Q: A glutamate on one helix of the target, the ATP synthase epsilon chain from Planctomycetota, sits right against this nanobody's CDR2 loop.

The target is: MVGLLRGKFQVVLLTPKAKLLEARVGSVVLPAHDGQMGILRNHCPTLAELGFGVMQVREIADRSDAFYIIEGGFVRISENHVTVLAYAVTTFEGKTAKEADLMVSHAQSVVAGQEYIRSQQESISRKKAEYIIQMAELAAVQSPEMTDQ

The starting nanobody is: QVQLVESGGGLVQAGGSLRLSCAASGFTFGLYINAWFRRAPGKEREFVAAITWTGGYTYYTDSVKGRFTISRDHAKNTVSLQMNSLRPEDTAVYYCARRPWRVRGVRDPNYYYWGQGTRVTVSA

Folding the sequences together gives this model.
């Protein structure tokens, strides 16, 4: 048997500016307003408000898992189609290794109570910095068996 | 550049305990995965345990689950491995390792920084 026999479903992640993800996936975890919401194939019809936290997307065909910080929004689930409408998203997807490292280093300094005096980027809240670190650690501990090929 | 120095190895009877420590120097910032690997006589280096920078996630090889605990102390810049209920099969040189967070697969021996190792011998 090759891997888990788990059904897939469609996920779409949108912001006002862009479509950030459209893929068939095995599972999604979302930051609902009252806690984490886990989604598998055949999830019941749902419309829910999203809070602030890390969206986890796993078992994406032919690539590694993906992680996104969601800063509010909504999710609609119907007929194995999951649409996430996020007000803002922060992610390592599409960033170079150097860009990702700088983002994490900035987050670490914010959590430590230090702020870069001459940053060209707007300062980030402590809450967002903590989620950037969490997102990085989630990505770091993922199994390489399903890495991009 | 980071330097890693292990300590705490020694001779112990089966069923006993040891606490290994890994002191890191040369880093002030950076998000890294810290891990322990071991090499038994005549075998290749194998993964034992890993811990993320915050300590929020830990990983263990199956043979040590429930017996070994990895932990870290940011103030002392150390990573520790508490080894309980030791068995003769745990006899090995134990290595501390560190890799950037971006590298996937905590069990992969492709770590960037390694200590020189500390010997653990578990007698029957």
């Amino acid at each position: 048997m090759v891997g888990l026999l788990r059904g897939k479903f469609q996920v779409v992640l949108l912001t006002p500016k862009a479509k950030l993800l459209e893929a068939r996936v095995g599972s999604v975890v979302l930051p609902a307003h009252d806690g984490q919401m886990g989604i598998l194939r055949n999830h019941c019809p749902t419309l829910a408000e999203l809070g602030f936290g890390v969206m986890q997307v796993r078992e994406i065909a032919d690539r590694s898992d993906a992680f996104y910080i969601i800063e509010g929004g909504f999710v609609r689930i119907s007929e194995n189609h999951v649409t996430v409408l996020a007000y803002a998203v922060t992610t390592f997807e599409g960033k170079t290794a150097k860009e990702a490292d700088l983002m994490v280093s900035h987050a670490q300094s914010v959590v430590a109570g230090q702020e870069y005096i001459r940053s060209q980027q707007e300062s980030i809240s402590r809450k967002k910095a903590e989620y950037i670190i969490q997102m990085a650690e989630l990505a770091a501990v993922q199994s390489p068996e399903m890495t991009d090929q | 550049q980071v330097q890693l120095v292990e300590s705490g190895g020694g001779l112990v009877q089966a069923g006993g305990s040891l606490r290994l420590s890994c002191a890191a120097s040369g880093f002030t910032f950076g998000l890294y995965i810290n891990a322990w690997f071991r090499r038994a006589p005549g075998k290749e280096r194998e993964f034992v345990a890993a811990i993320t920078w915050t300590g929020g996630y830990t990983y263990y090889t199956d043979s040590v689950k429930g017996r070994f605990t990895i932990s870290r102390d940011h103030a002392k810049n150390t990573v520790s491995l508490q080894m309980n209920s030791l068995r003769p099969e745990d006899t090995a040189v134990y290595y501390c390792a560190r890799r950037p967070w971006r590298v996937r697969g905590v069990r992969d021996p492709n770590y960037y920084y390694w200590g020189q190792g500390t010997r653990v011998t578990v007698s029957a």

How do the two meet?

A: Every structure and outcome here is computed rather than measured. Numbered sequentially along each chain, with no antibody scheme, that glutamate is target E137. Binder T52, W53 and T54 hydrogen-bond to it, and binder Y57 lies against it. In CDR3, W101 rests on target F92, A100, V104 and A136. In CDR1, L31 meets target V104 and Q108.

Q: Take that as the working design. Would a variant with L31→W and W53→H bind the target better or worse?

A: Much worse, by prediction. L31 trades its fit against target V104 and Q108 for a bulky ring, while W53, which covers target I133, becomes smaller and more polar. No reliable pose emerges, and either swap could be responsible.

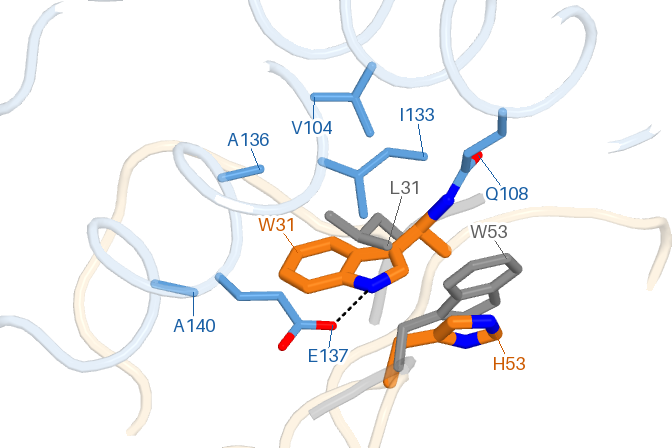
Binder L31→W and W53→H near target V104, Q108, I133 and E137, with old side chains gray, new ones orange and target residues blue. Throughout, dashed lines are the polar contacts of just the one model drawn; the description keeps to bonds found in a majority of the models.

Q: Do F29→A and T52→L improve recognition of the target?

A: No, predicted recognition worsens sharply, and the binder has no dependable placement. F29 in CDR1 has no steady contact to lose, but T52 hydrogen-bonds to target E137. Leucine has no hydroxyl to offer a carboxylate, which may explain the loss.

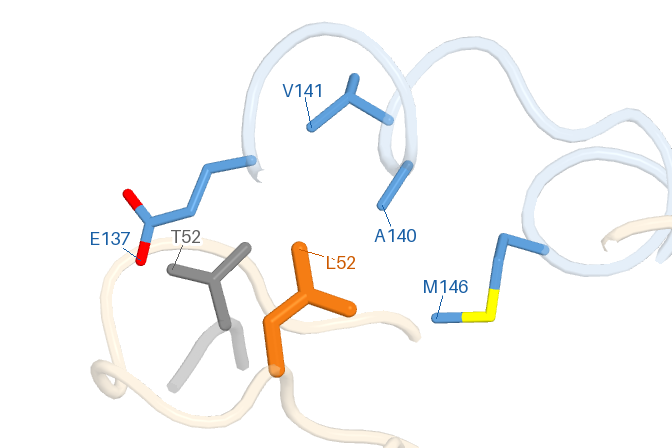
Binder T52→L with target E137, A140, V141 and M146.

Q: What's the likely effect of F29→L with R104→Y?

A: Likely a loss in binding. Binder R104 in CDR3 only grazes target S64, A139, A140 and Q142, and F29 has no steady partner. The variant's pose is uncertain, and these faint contacts don't explain the result.

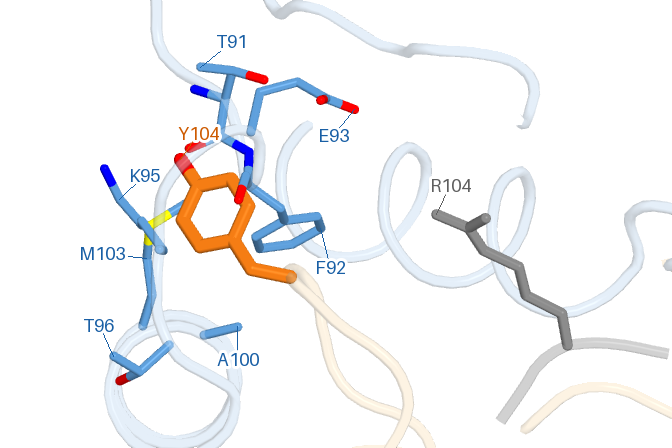
Binder R104→Y, laid onto the earlier design's pose, near target F92, E93, K95 and T96.

Q: Tell me whether Y57→L with G105→S affects binding.

A: It seems to: predicted binding weakens greatly, with no trustworthy pose. Y57 spreads its ring over target E137 and L138, and G105 in CDR3 skims target A140, Q142 and P144. Leucine may cover the helix less well, or serine may restrict a loop that relies on glycine's flexibility.

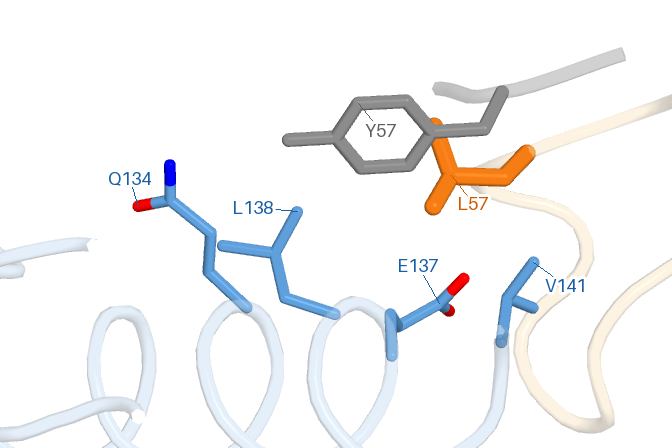
Binder Y57→L with target Q134, E137, L138 and V141.

Q: Might a design with W53→P and R104→H be expected to bind more poorly?

A: Yes, far poorer binding is expected, and the pose is unresolved. W53 touches target I133 and bonds to E137 through its backbone. Proline has neither the broad ring nor a backbone NH, so it is a plausible cause, though the peripheral binder R104 changes too.

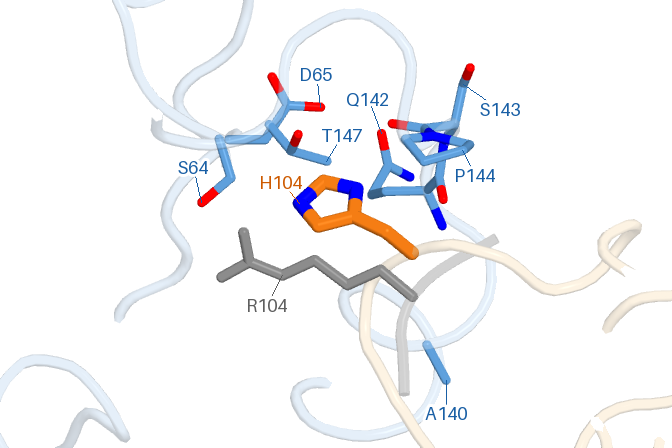
Binder R104→H, laid onto the earlier design's pose, near target S64, D65, Q142 and P144.

Q: Would T54→S with N110→D bind better or worse than the working design?

A: Worse, in the prediction, with no clear placement. T54 presses on target E137 and bonds to it through both backbone and side chain. Serine keeps the hydroxyl but drops the methyl that may orient it. Binder N110 has no steady contact, though a new charge in CDR3 could act indirectly.

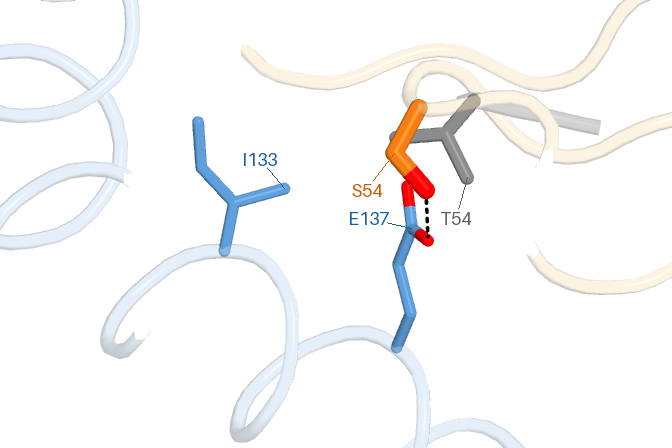
Binder T54→S with target I133 and E137.

Q: Do T52→H and Y57→T confer better recognition?

A: No, modelled recognition is much worse. Both positions border target E137: the small hydrogen-bonding T52 becomes a ring, and the ring of Y57 becomes a short branch. That could spoil the fit around the glutamate, but there is no firm pose to check.

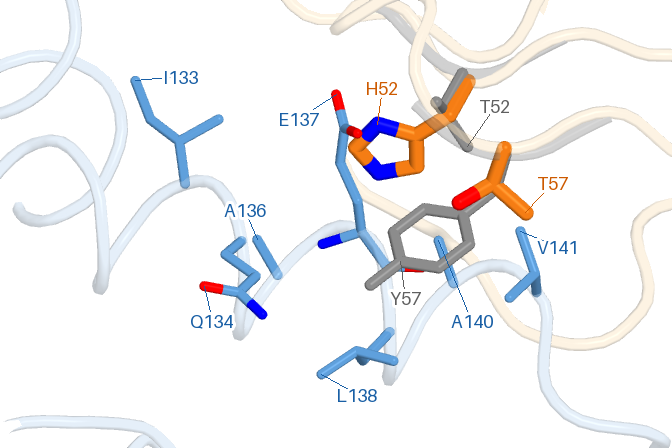
Binder T52→H and Y57→T, laid onto the earlier design's pose, with target Q134, E137, L138 and V141.

Q: What's the likely effect of G55→L with V106→L?

A: Likely a large gain in binding, and this becomes the working design. G55 in CDR2 has no steady contact, whereas L55 lies against target I133, Q134 and E137 and adds a backbone hydrogen bond to E137. In CDR3, V106 rests on target V141, while L106 only brushes A140 and V141.

The pose shifts too. Binder F29 reaches target A112, L31 reaches target I133, and Y57 bonds to target Q134. Binder G30 and W53 lose their backbone bonds to target Q108 and E137, and I33 eases off target A140. Added nonpolar coverage by L55 is the likelier cause, though neither swap is seen alone.

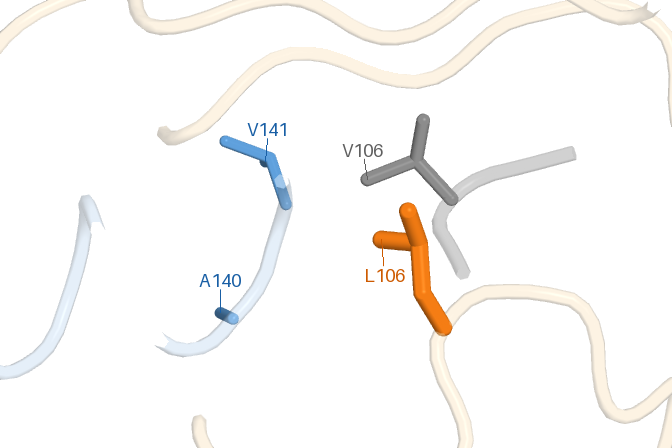
Binder V106→L with target A140 and V141.

Q: With L55 and L106 carried forward, tell me whether T52→Y and L106→I affect binding.

A: They seem to: computed binding weakens severely, and no credible pose remains. Isoleucine is a mild change at a light contact. Tyrosine does have a hydroxyl, but on a long ring that probably cannot fit where T52 bonds to target E137.

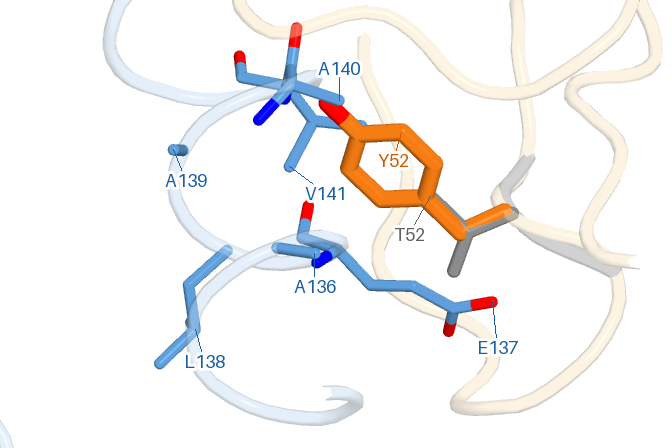
Binder T52→Y, laid onto the earlier design's pose, with target A136, E137, A140 and V141.

Q: Might Y57→E with L106→I be expected to bind more poorly?

A: Yes, poorer binding is expected. Y57 bonds to target Q134 and lies along Q134, E137, L138 and V141. Glutamate holds none of these, and target E137 may repel it. I106 settles on target V141, but the pose moves, with F29 leaving target Q108 and A112, and W101 losing a hydrogen bond to the backbone of target A136.

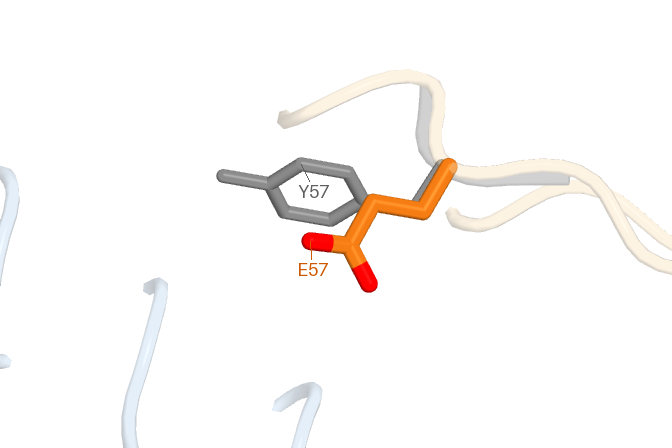
Binder Y57→E, with the old binder laid onto the new pose and no target residue close enough to draw.

Q: Would Y57→S with L106→Y bind better or worse?

A: Worse, as modelled. S57 makes no lasting contact, and W101 again loses its bond to target A136. Y106 leans on target V141 and G30 regains its bond to target Q108, without making up the difference. Serine is uncharged, so the missing ring may be the problem it shares with glutamate.

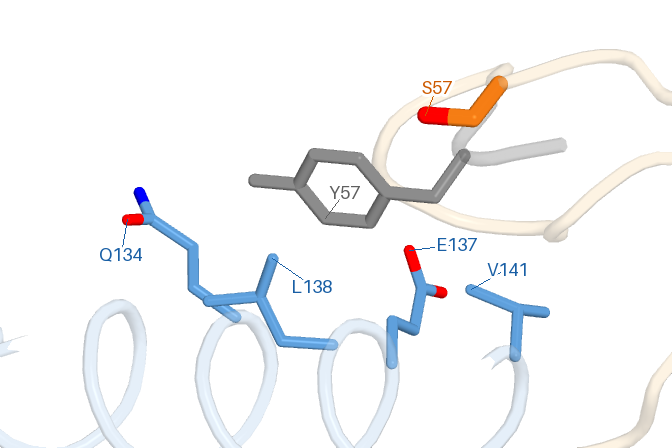
Binder Y57→S with target Q134, E137, L138 and V141.

Q: Do L31→W and I33→L improve recognition?

A: No, recognition is predicted to worsen. W31 stays on target Q108 and adds a backbone bond there, but gives up leucine's contact with target I133. Binder position 33 grazes target A140 either way. Y57 also loses its hold on target Q134, which suggests that changes in CDR1 can unsettle CDR2.

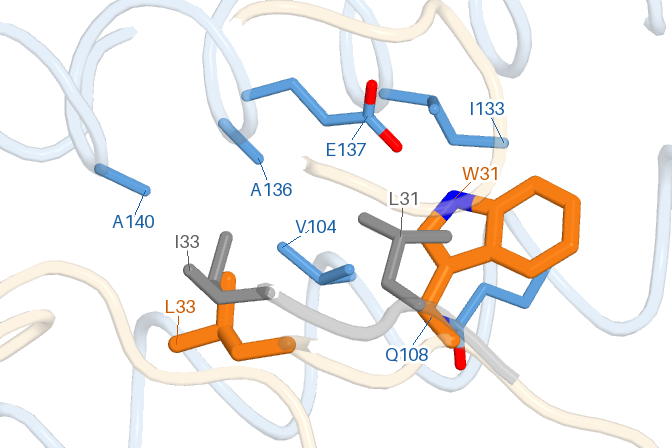
Binder L31→W and I33→L with target V104, Q108, I133 and A140.

Q: What's the likely effect of L31→N with W101→Y?

A: Likely a heavy loss in binding, with no convincing pose. Asparagine puts a polar amide where L31 meets target Q108 and I133. Tyrosine offers a smaller, more polar ring to target F92, A100, V104 and A136. Both swaps plausibly reduce nonpolar burial.

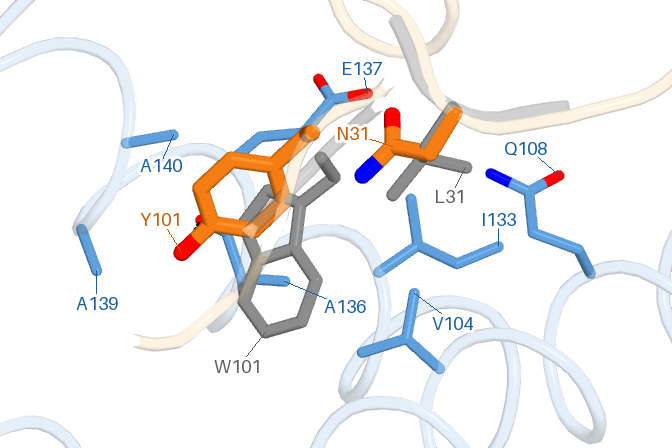
Binder W101→Y and L31→N with target V104, Q108, I133 and A136.

Q: Tell me whether F29→S with Y57→T changes binding.

A: It seems to: modelled binding weakens. Neither small side chain keeps a steady contact, so F29's hold on target Q108 and A112 goes, along with Y57's on the helix around target E137. The binder shifts, bringing I33 onto target A140 and Y59 onto target V141, but breaking W101's bond to target A136.

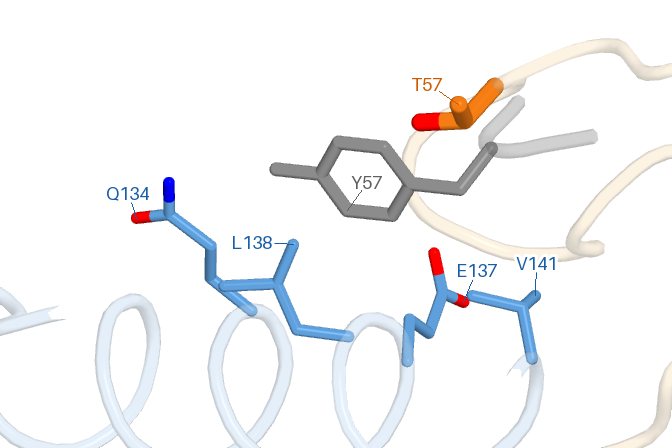
Binder Y57→T with target Q134, E137, L138 and V141.

Q: Might T52→Y with Y57→W be expected to bind more poorly?

A: Yes, much poorer binding is expected, and the binder cannot be placed reliably. Two enlarged side chains probably crowd target E137. Since T52→Y also appears in an earlier large loss, this says little about tryptophan at 57 by itself.

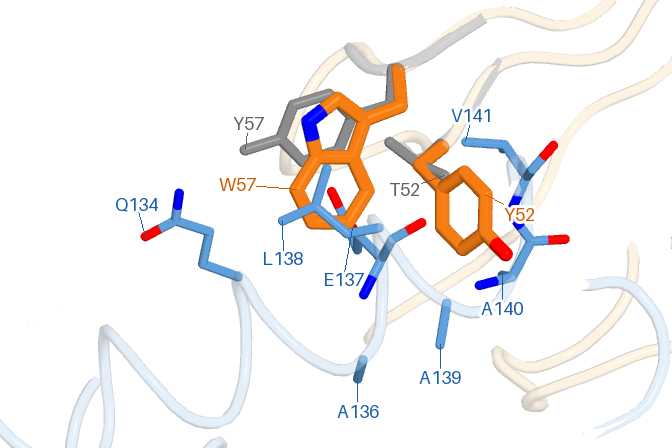
Binder Y57→W and T52→Y, laid onto the earlier design's pose, with target Q134, E137, L138 and V141.

Q: Would W101→Q with L106→M bind better or worse?

A: Far worse, by prediction. Q101 leaves the patch of target F92, A100, V104 and A136 and lies against E137 instead. The pose shifts, and T54 loses a hydrogen bond to that glutamate. M106 gains a backbone bond with target A140 and contact with V141, and binder V103 moves onto target F92, but these apparently cannot replace the indole.

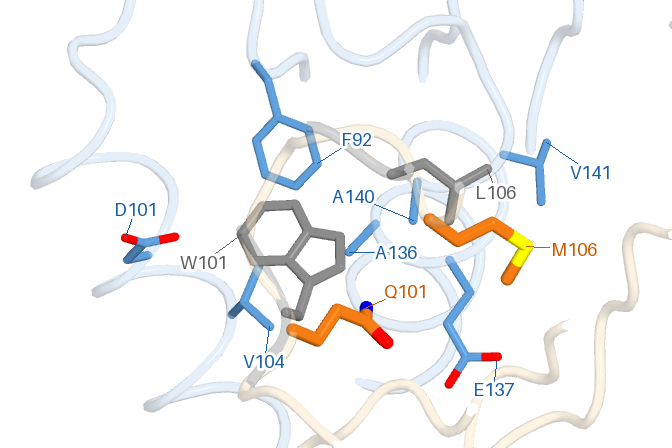
Binder W101→Q and L106→M with target F92, V104, A136, E137, A140 and V141.

Q: Do F29→S and G105→W confer improved recognition?

A: No; predicted recognition is about the same, and the working design stays. S29 gives up target Q108 and A112. W105 loses glycine's backbone bond with target P144 and only skims D148. Those lost contacts may be dispensable, unless the swaps offset each other.

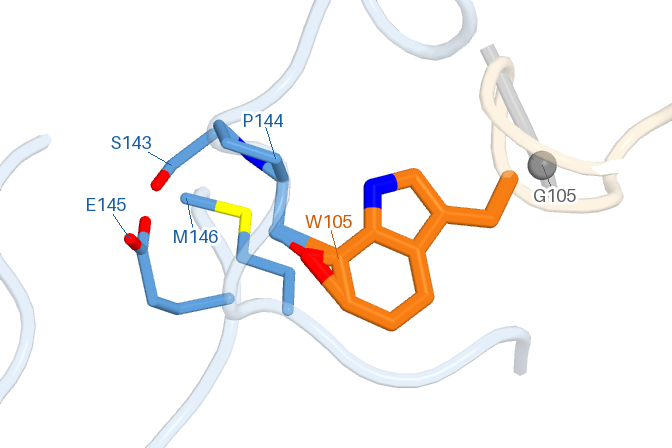
Binder G105→W with target S143, P144, E145 and M146.

Q: What's the likely effect of I33→V with V103→P?

A: Likely a gain in binding, and both swaps join the working design. V33 grazes target A140 just as isoleucine does. In CDR3, position 103 trades faint contacts with target A97 and S143 for faint ones with A139 and Q142. Binder T52 takes over from Y57 against target V141. These contacts don't explain the gain, though proline may stiffen the loop near W101.

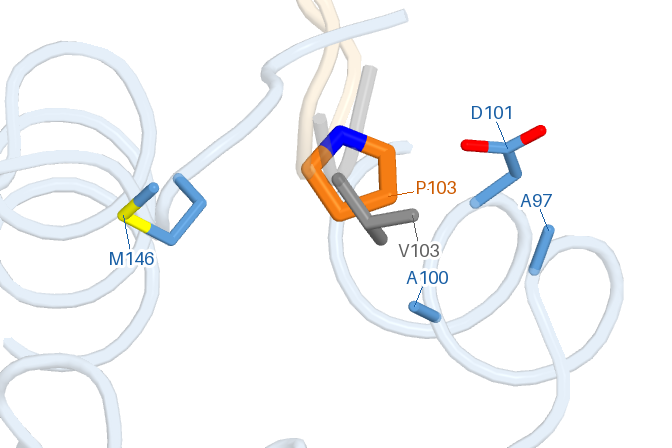
Binder V103→P with target A97, A100, D101 and M146.

Q: Which design comes out best overall?

A: The one carrying I33→V, G55→L, V103→P and V106→L. It is predicted to bind far better than the start, with moderate confidence in its interface.

Its sequence is: QVQLVESGGGLVQAGGSLRLSCAASGFTFGLYVNAWFRRAPGKEREFVAAITWTLGYTYYTDSVKGRFTISRDHAKNTVSLQMNSLRPEDTAVYYCARRPWRPRGLRDPNYYYWGQGTRVTVSA

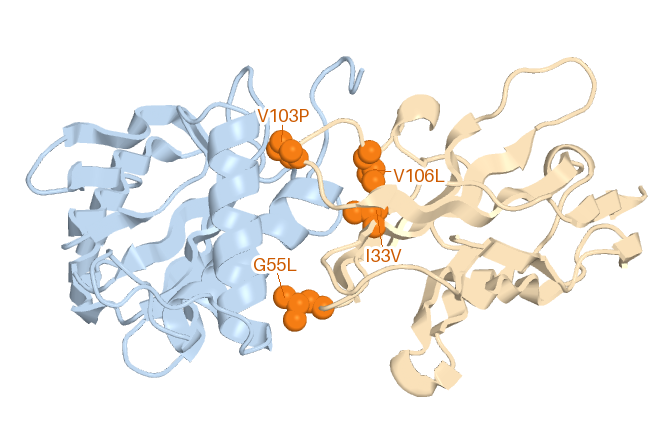
The whole final complex, with the target pale blue, the binder pale orange and the side chains that differ from the start as orange spheres.

Q: So what does this target want from a binder?

A: The swaps all come in pairs, so single positions are judged by inference. The predictions favor a CDR2 that surrounds target E137 with hydrogen bonds and covers the helix beside it. That means small hydroxyl-bearing threonines at binder 52 and 54, leucine at 55, and tyrosine at 57 to reach target Q134 and L138. They also favor binder W101 on the nonpolar patch of target F92, A100, V104 and A136, and binder L31 against target V104, Q108 and I133.

Binder V33 and P103 are favored as a pair, while positions 29 and 105 look more forgiving. The predictions argue against bulk at binder 52, short or acidic side chains at 57, histidine or proline at 53, tryptophan or asparagine at 31, and smaller, more polar replacements for W101.